# Side-chain substitutions in a minibinder against the thioredoxin-like protein Clot

The site on Clot, a thioredoxin-like protein of land plants, poses a problem of mixed chemistry. Nonpolar side chains lie among acidic and basic ones, across both loops and helices, so a binder must cover the greasy patches without stranding nearby polar groups. All structures and effects on binding described here came from computational prediction, and none was measured.

Target sequence: MGFKKMDASVTNLEEKLAKFEAEAVNHKTNLILFLADVDPATSLSWCPDCVRAEPVIYRKLEEAGEGVSLLRAYVGDKATWRNPQHPWRVDPRFHLTAVPTLLLWHNHSVSARLDDHQAHLPDNISALLASSP

Starting binder, 66 residues: NNESESEEEDEEDERLLRILVRMIKWLYRQIALPGFNRRMMYYYDLFIDLYEMVRERLERRRRRRQ

In silico complex, binder last:
């Protein structure tokens, strides 16, 4: 992959986000992608929207190259995610409503986002990248 | 006996889980290709739900035997 990637889960997000933000000055574009977990027994994502979106997203980020940093934040299994009190649903930094969600992260906050209806469309990803401050 | 019947149910559920995984993997490949079909995404979600139901049923039956 031509872009930098870091992975986080619900249990270690604060540690990973702190490291991601500390390194953010080294990258033109910093993104957070929220995704459904992959079941370790099957190696399959439980979310078809994530299955659809990921190849398109990675292709676009690879085309954009070394100036891109990506934090992949896994929301947990389907049961964990469906809880309306999921920590990232109630988190004022994210107000997460769906997976996949792709955030443009700037100055410790969300500057733009694509939700699950938008994140699989190449033109939307391109526009998000172009909106980088 | 009841224990033998319970073990037969476990084996049947394990076989069903394998079938469901195969179907989900096939659907995965269809969704990951350009020109996705909305119906395939629906069936993917449905079979994931069925997989989870069968797995949970198997786990509950095994817990009862402990």
């Amino acid at each position: 992959m031509g872009f930098k990637k870091m992975d986080a889960s619900v249990t270690n997000l604060e540690e990973k986000l702190a490291k991601f933000e500390a390194e953010a000055v080294n990258h033109k574009t910093n993104l957070i992608l929220f995704l459904a977990d992959v079941d370790p027994a099957t190696s399959l994502s439980w979310c078809p929207d994530c299955v659809r979106a990921e190849p398109v997203i990675y292709r676009k980020l690879e085309e954009a190259g070394e100036g891109v940093s990506l934090l992949r934040a896994y929301v947990g299994d389907k049961a964990t995610w469906r809880n309306p009190q999921h920590p990232w649903r109630v988190d004022p930094r994210f107000h997460l409503t769906a997976v996949p969600t792709l955030l443009l992260w700037h100055n410790h906050s969300v500057s733009a986002r694509l939700d699950d209806h938008q994140a699989h469309l190449p033109d939307n990803i391109s526009a998000l990248l172009a909106s980088s401050p | 006996n009841n224990e033998s019947e319970s073990e037969e149910e476990d084996e049947e559920d394990e076989r069903l889980l394998r079938i469901l995984v195969r179907m989900i993997k096939w659907l995965y490949r269809q969704i990951a290709l350009p020109g996705f079909n909305r119906r395939m995404m629906y069936y993917y979600d449905l079979f994931i739900d069925l997989y989870e139901m069968v797995r949970e049923r198997l786990e509950r039956r095994r817990r009862r035997r402990q």

In the starting model, binder helix 1 lay against the target's Thr42, Leu44, Val51 and Arg52. Helix 2 covered target residues including Trp46 and Pro48, and formed salt bridges with Asp39 and Lys78. Each variant was made from the best design so far, and its substitutions were carried forward only if it outperformed that design.

## K25N and A32F

Carrying K25N and A32F, the binder was predicted to interact far more weakly than the starting design. In helix 1, Lys25 had rested against target Leu44, and Ala32 had grazed target Val51. The variant had no reliable placement, so the effects of shortening one side chain and enlarging the other could not be separated.

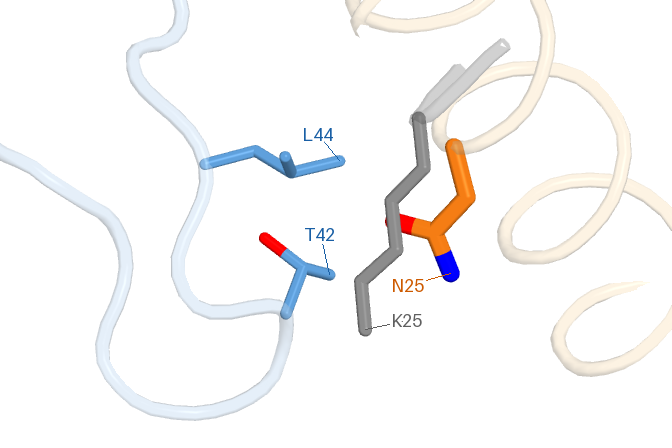
K25N near target Thr42 and Leu44, with the old side chain in gray, the new one in orange and target residues in blue. In every panel, a dashed line is a polar contact in that particular model; the discussion ignores those that don't recur across predictions.

## M41H

In the modelled complex, the M41H variant bound far less favorably. Met41, in helix 2, had spanned the target's Pro48, Asp49 and Arg52, and no dependable binding geometry emerged with histidine. A polar ring probably suited this surface poorly.

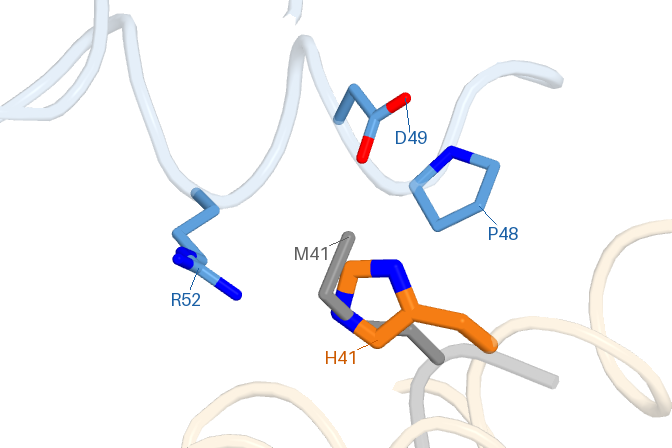
M41H near target Pro48, Asp49 and Arg52.

## I31H

After I31H, the predicted interface was much less stable. Ile31, in helix 1, had nestled against target Val51 and Arg52, whereas the variant could not be positioned with confidence. Histidine plausibly matched neither the shape nor the nonpolar character of that contact.

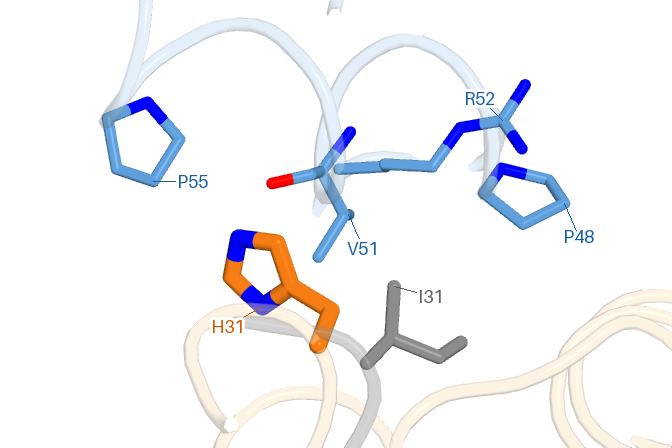
I31H overlaid on the earlier design's pose, with target Pro48, Val51, Arg52 and Pro55.

## I24Y

With I24Y, computed affinity worsened sharply. Ile24, in helix 1, had only brushed target Leu44, yet the variant's placement became uncertain. A lost contact hardly explained this, although the large aromatic ring may have lacked room.

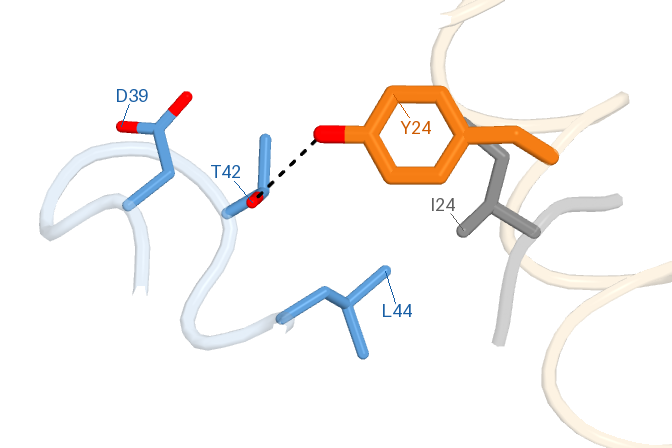
I24Y near target Asp39, Thr42 and Leu44.

## I48S

As a result of I48S, predicted affinity fell steeply. Ile48, in helix 2, had lain against target Trp46, and no credible complex was obtained with serine. A small hydroxyl side chain presumably could not replace the hydrophobic cover over the indole ring.

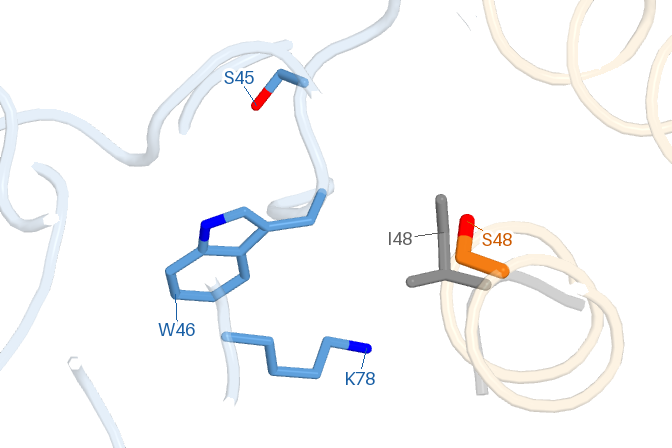
I48S near target Ser45, Trp46 and Lys78.

## K25P and I31L

Carrying K25P and I31L, the binder formed a far weaker predicted interaction. Lys25 had contacted target Leu44, and Ile31 target Val51 and Arg52, but the variant found no convincing arrangement. Proline tends to break helices and leucine branches differently from isoleucine, so either could have contributed.

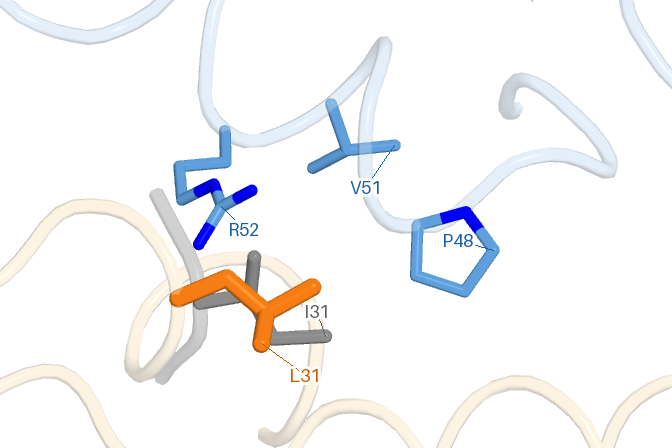
I31L near target Pro48, Val51 and Arg52.

## I24R and D45N

The variant with I24R and D45N bound much less favorably in the model. Ile24 had been at the edge of target Leu44, while Asp45, in helix 2, had formed a salt bridge with target Lys78. The new binding geometry was unreliable. Removing the acid or adding a long cation beside a leucine could each have been costly.

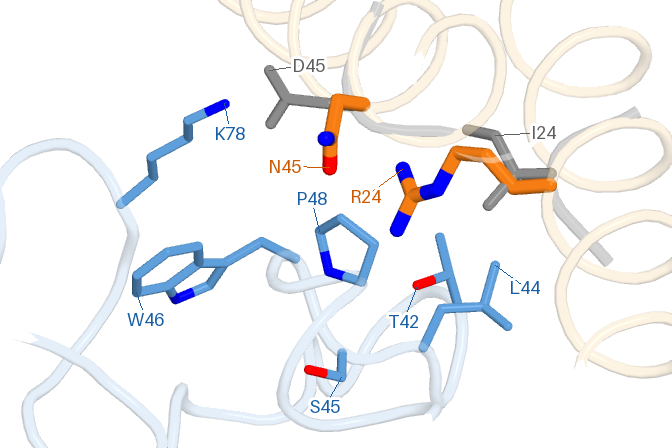
D45N and I24R overlaid on the earlier design's pose, with target residues including Leu44 and Lys78.

## F36H and M41G

After F36H and M41G, the interface was predicted to be less stable. In the binder's loop, His36 kept the phenylalanine's contact with target Arg52. Gly41 merely skimmed target Pro48 and lost methionine's contacts with Asp49 and Arg52. That lost cover was a plausible cause, although the substitutions were not separated.

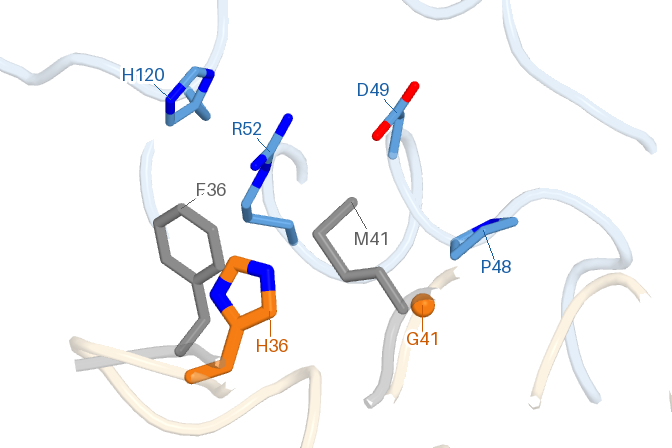
M41G and F36H near target Pro48, Asp49, Arg52 and His120.

## Y28H

With Y28H, computed affinity improved. In helix 1, His28 lay against target Leu44 and Val51, just as tyrosine had. The contacts therefore did not explain the gain, though a smaller side chain may have fitted more comfortably. This variant became the best design so far.

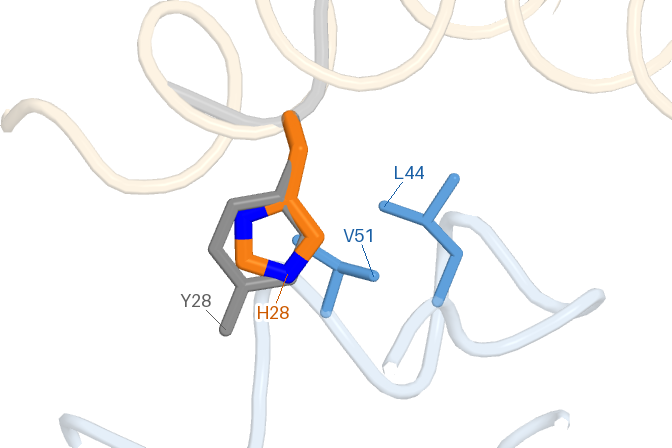
Y28H near target Leu44 and Val51.

## K25R and A32Q

As a result of K25R and A32Q, predicted affinity increased. Arg25 kept lysine's contact with target Leu44 and added a hydrogen bond to the backbone of target Thr42. Ala32 had made no persistent contact, whereas Gln32 reached target Val51 and Pro55 and hydrogen-bonded to the Val51 backbone.

Both side chains can lay methylene groups against a nonpolar surface while their tips donate hydrogen bonds, which plausibly suited this mixed site. Their individual contributions were unknown, and both were carried forward.

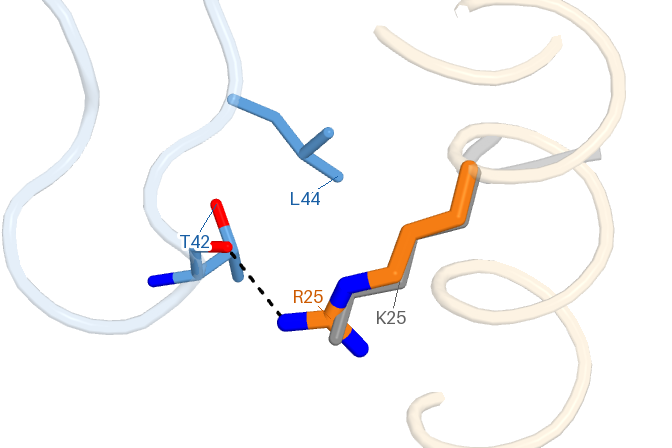
K25R near target Thr42 and Leu44.

## I24L and E52I

Carrying I24L and E52I, the binder formed a stronger predicted interaction than the best design so far. Leu24 preserved the contact that Ile24 had by then made with target Leu44. In helix 2, Glu52 had scarcely reached target Lys78, whereas Ile52 settled against it. Cover of the lysine's hydrocarbon stem or leucine's greater helix propensity may have helped. Both substitutions were retained.

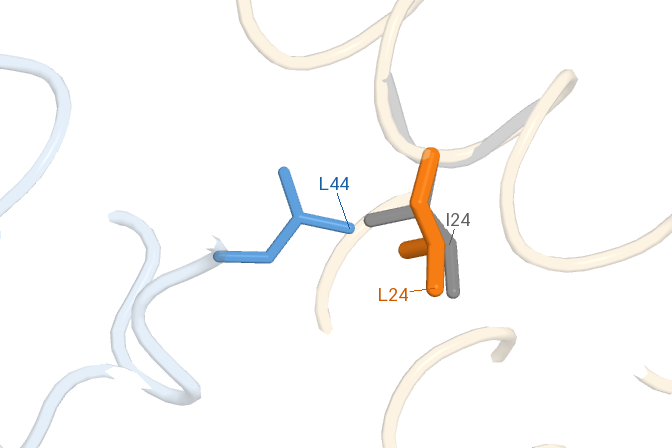
I24L beside target Leu44.

## I31M

In the modelled complex, the I31M variant bound less favorably. Met31 kept the contact with target Val51 but exchanged Arg52 for Pro48, and binder Gln32 lost its hydrogen bond to the Val51 backbone. Hydrophobicity alone was apparently insufficient, and isoleucine's branched shape may have helped to seat its neighbor.

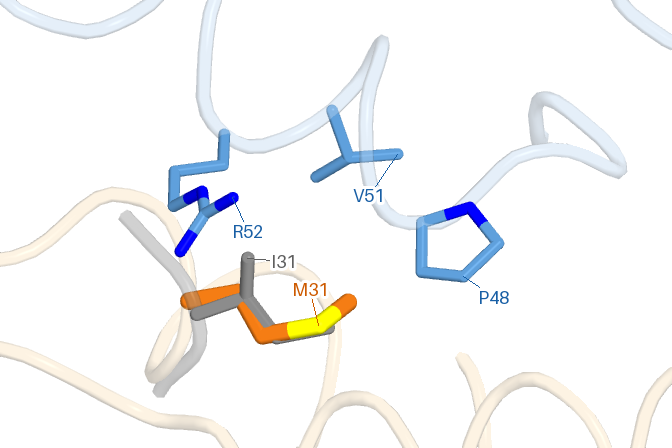
I31M near target Pro48, Val51 and Arg52.

## R25L and D45W

After R25L and D45W, the predicted interface was far less stable. The binder shifted to a different position. Leu25 contacted target Ser43 and Leu44 without arginine's hydrogen bond to Thr42. Trp45 gave up aspartate's contact with target Pro48 and salt bridge with Lys78, instead touching Arg52 and His120 and hydrogen-bonding to the Arg52 backbone. These new contacts apparently did not offset the lost anchors.

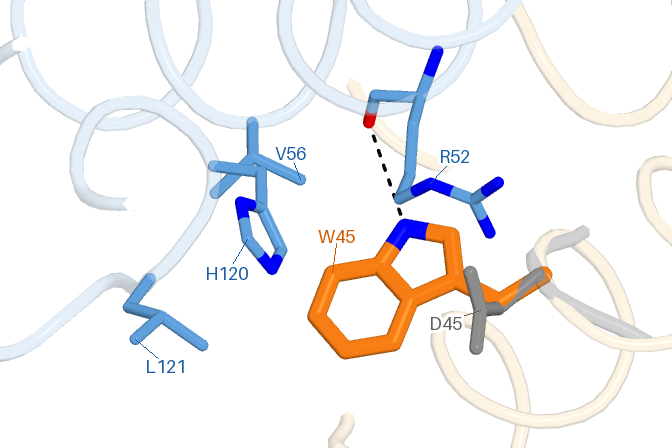
D45W with the old binder overlaid on the new pose, near target Arg52, Val56, His120 and Leu121.

## F36P and M41F

With F36P and M41F, computed affinity was roughly maintained. Pro36 lost phenylalanine's contact with target Arg52, while Phe41 covered target Pro48, Asp49 and Arg52 as methionine had. This suggested that position 41 accepted another large nonpolar residue and that the loop contact was dispensable, unless opposing effects cancelled. Neither substitution was retained.

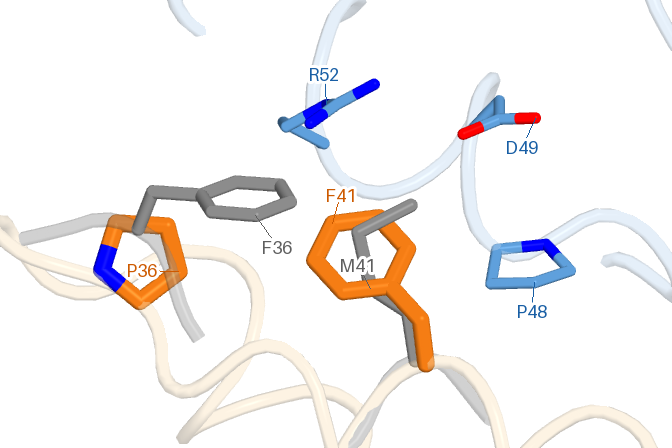
M41F and F36P near target Pro48, Asp49 and Arg52.

## Y44F and D49F

As a result of Y44F and D49F, both in helix 2, predicted affinity dropped greatly. Binder Tyr44 had hydrogen-bonded to the backbone of target Ser45 and touched Pro48 and Val51, while binder Asp49 had paired with target Lys78. In the altered binding orientation, Phe44 lay against target Val51, Arg52 and Pro55, and Phe49 had no lasting contact. The lost hydroxyl and carboxylate may both have helped to hold the helix in register.

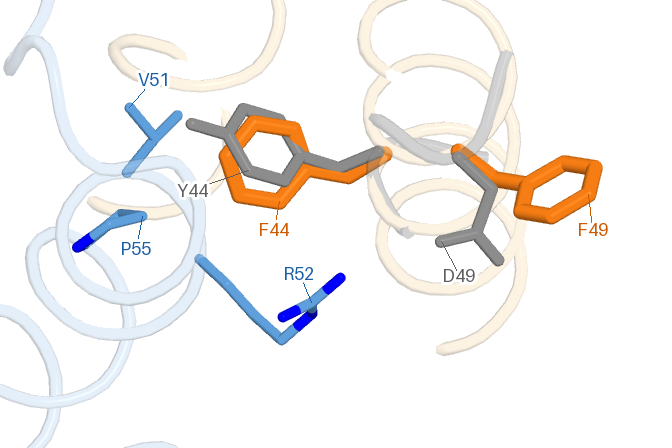
Y44F and D49F with the old binder overlaid on the new pose, near target Val51, Arg52 and Pro55.

## Q32W

Carrying Q32W, the binder formed a much weaker predicted interaction. Trp32 contacted target Met1, Phe3 and Tyr58, abandoning glutamine's hydrogen bond to Val51 and its contacts with Val51 and Pro55. Binder Phe36 also lost target Arg52, and binder Tyr44 lost target Val51. The indole was probably too bulky for glutamine's place.

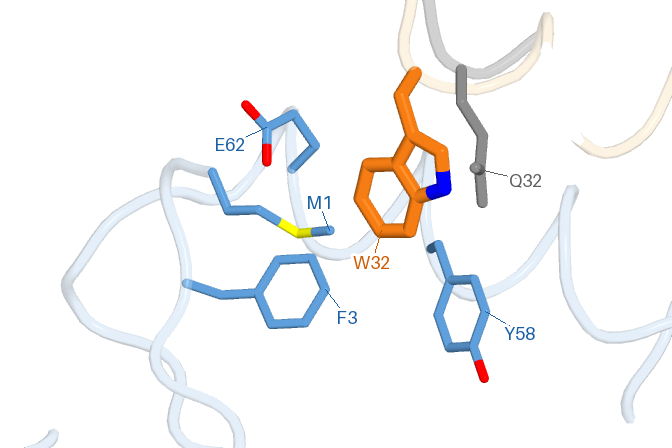
Q32W with the old binder overlaid on the new pose, near target Met1, Phe3, Tyr58 and Glu62.

## H28N and F36I

The variant with H28N and F36I was modelled to bind about as favorably as the best design so far. Asn28 kept histidine's contacts with target Leu44 and Val51, consistent with a compact residue sufficing there. Ile36 lost phenylalanine's contact with target Arg52, and binder Gln32 lost its backbone hydrogen bond. The contacts did not reveal why these losses were tolerated, and the pair was not adopted.

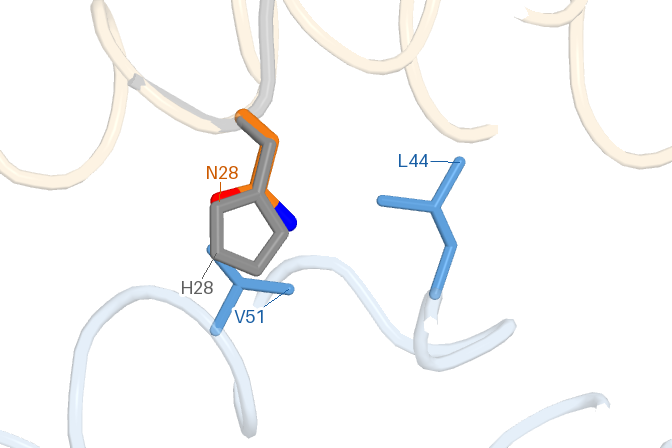
H28N near target Leu44 and Val51.

## I48L and D49N

After I48L and D49N, the predicted interface was less stable. Leu48 still lay against target Trp46, but binder Asn49 only grazed target Lys78, with which aspartate had formed a salt bridge. Binder His28 and Tyr51 also lost their contacts with target Leu44 and Thr42, respectively. Either the missing charge or the altered branching could have loosened the fit.

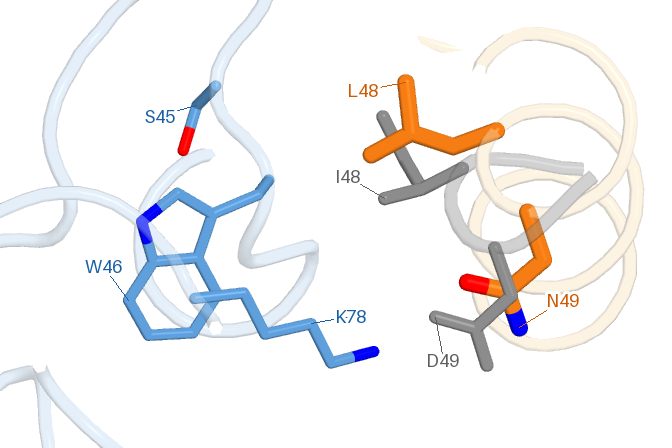
I48L and D49N near target Ser45, Trp46 and Lys78.

## The final design

The best design overall carried I24L, K25R, Y28H, A32Q and E52I. Its interface was modelled with confidence, and it was predicted to bind far better than the starting design.

Final binder: NNESESEEEDEEDERLLRILVRMLRWLHRQIQLPGFNRRMMYYYDLFIDLYIMVRERLERRRRRRQ

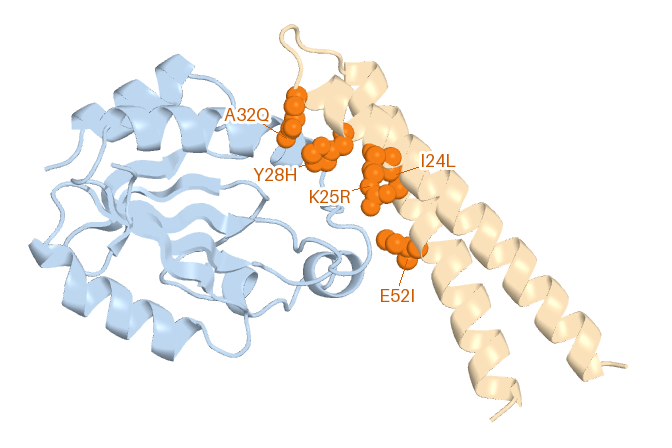
The final complex, with the target in pale blue, the binder in pale orange and the side chains that differ from the start as orange spheres.

## What the predictions favor

On binder helix 1, the predictions favored an aliphatic residue at 24 and a compact one such as histidine at 28, both beside target Leu44. Isoleucine was preferred at 31, against target Val51 and Arg52. Arg25 and Gln32, introduced together, added hydrogen bonds to the target backbone at Thr42 and Val51. Loop position 36 appeared tolerant.

On helix 2, they favored a large nonpolar residue at 41 over target Pro48, Asp49 and Arg52, and isoleucine at 48 against target Trp46. Paired substitutions, which gave less direct evidence, supported tyrosine at 44 for the target's Ser45 backbone, and aspartates at 45 and 49 with isoleucine at 52 around target Lys78. Binder Val21, Tyr51 and Arg55 were never varied.

The predictions argued against bulky aromatics at 24 and 32, histidine at 31 or 41, methionine at 31 and serine at 48. Every variant that removed the acid at binder position 45 or 49 also fared worse, though always alongside a second substitution. Overall, they favored closely fitting nonpolar contacts, bordered by polar groups that each had a partner on the target.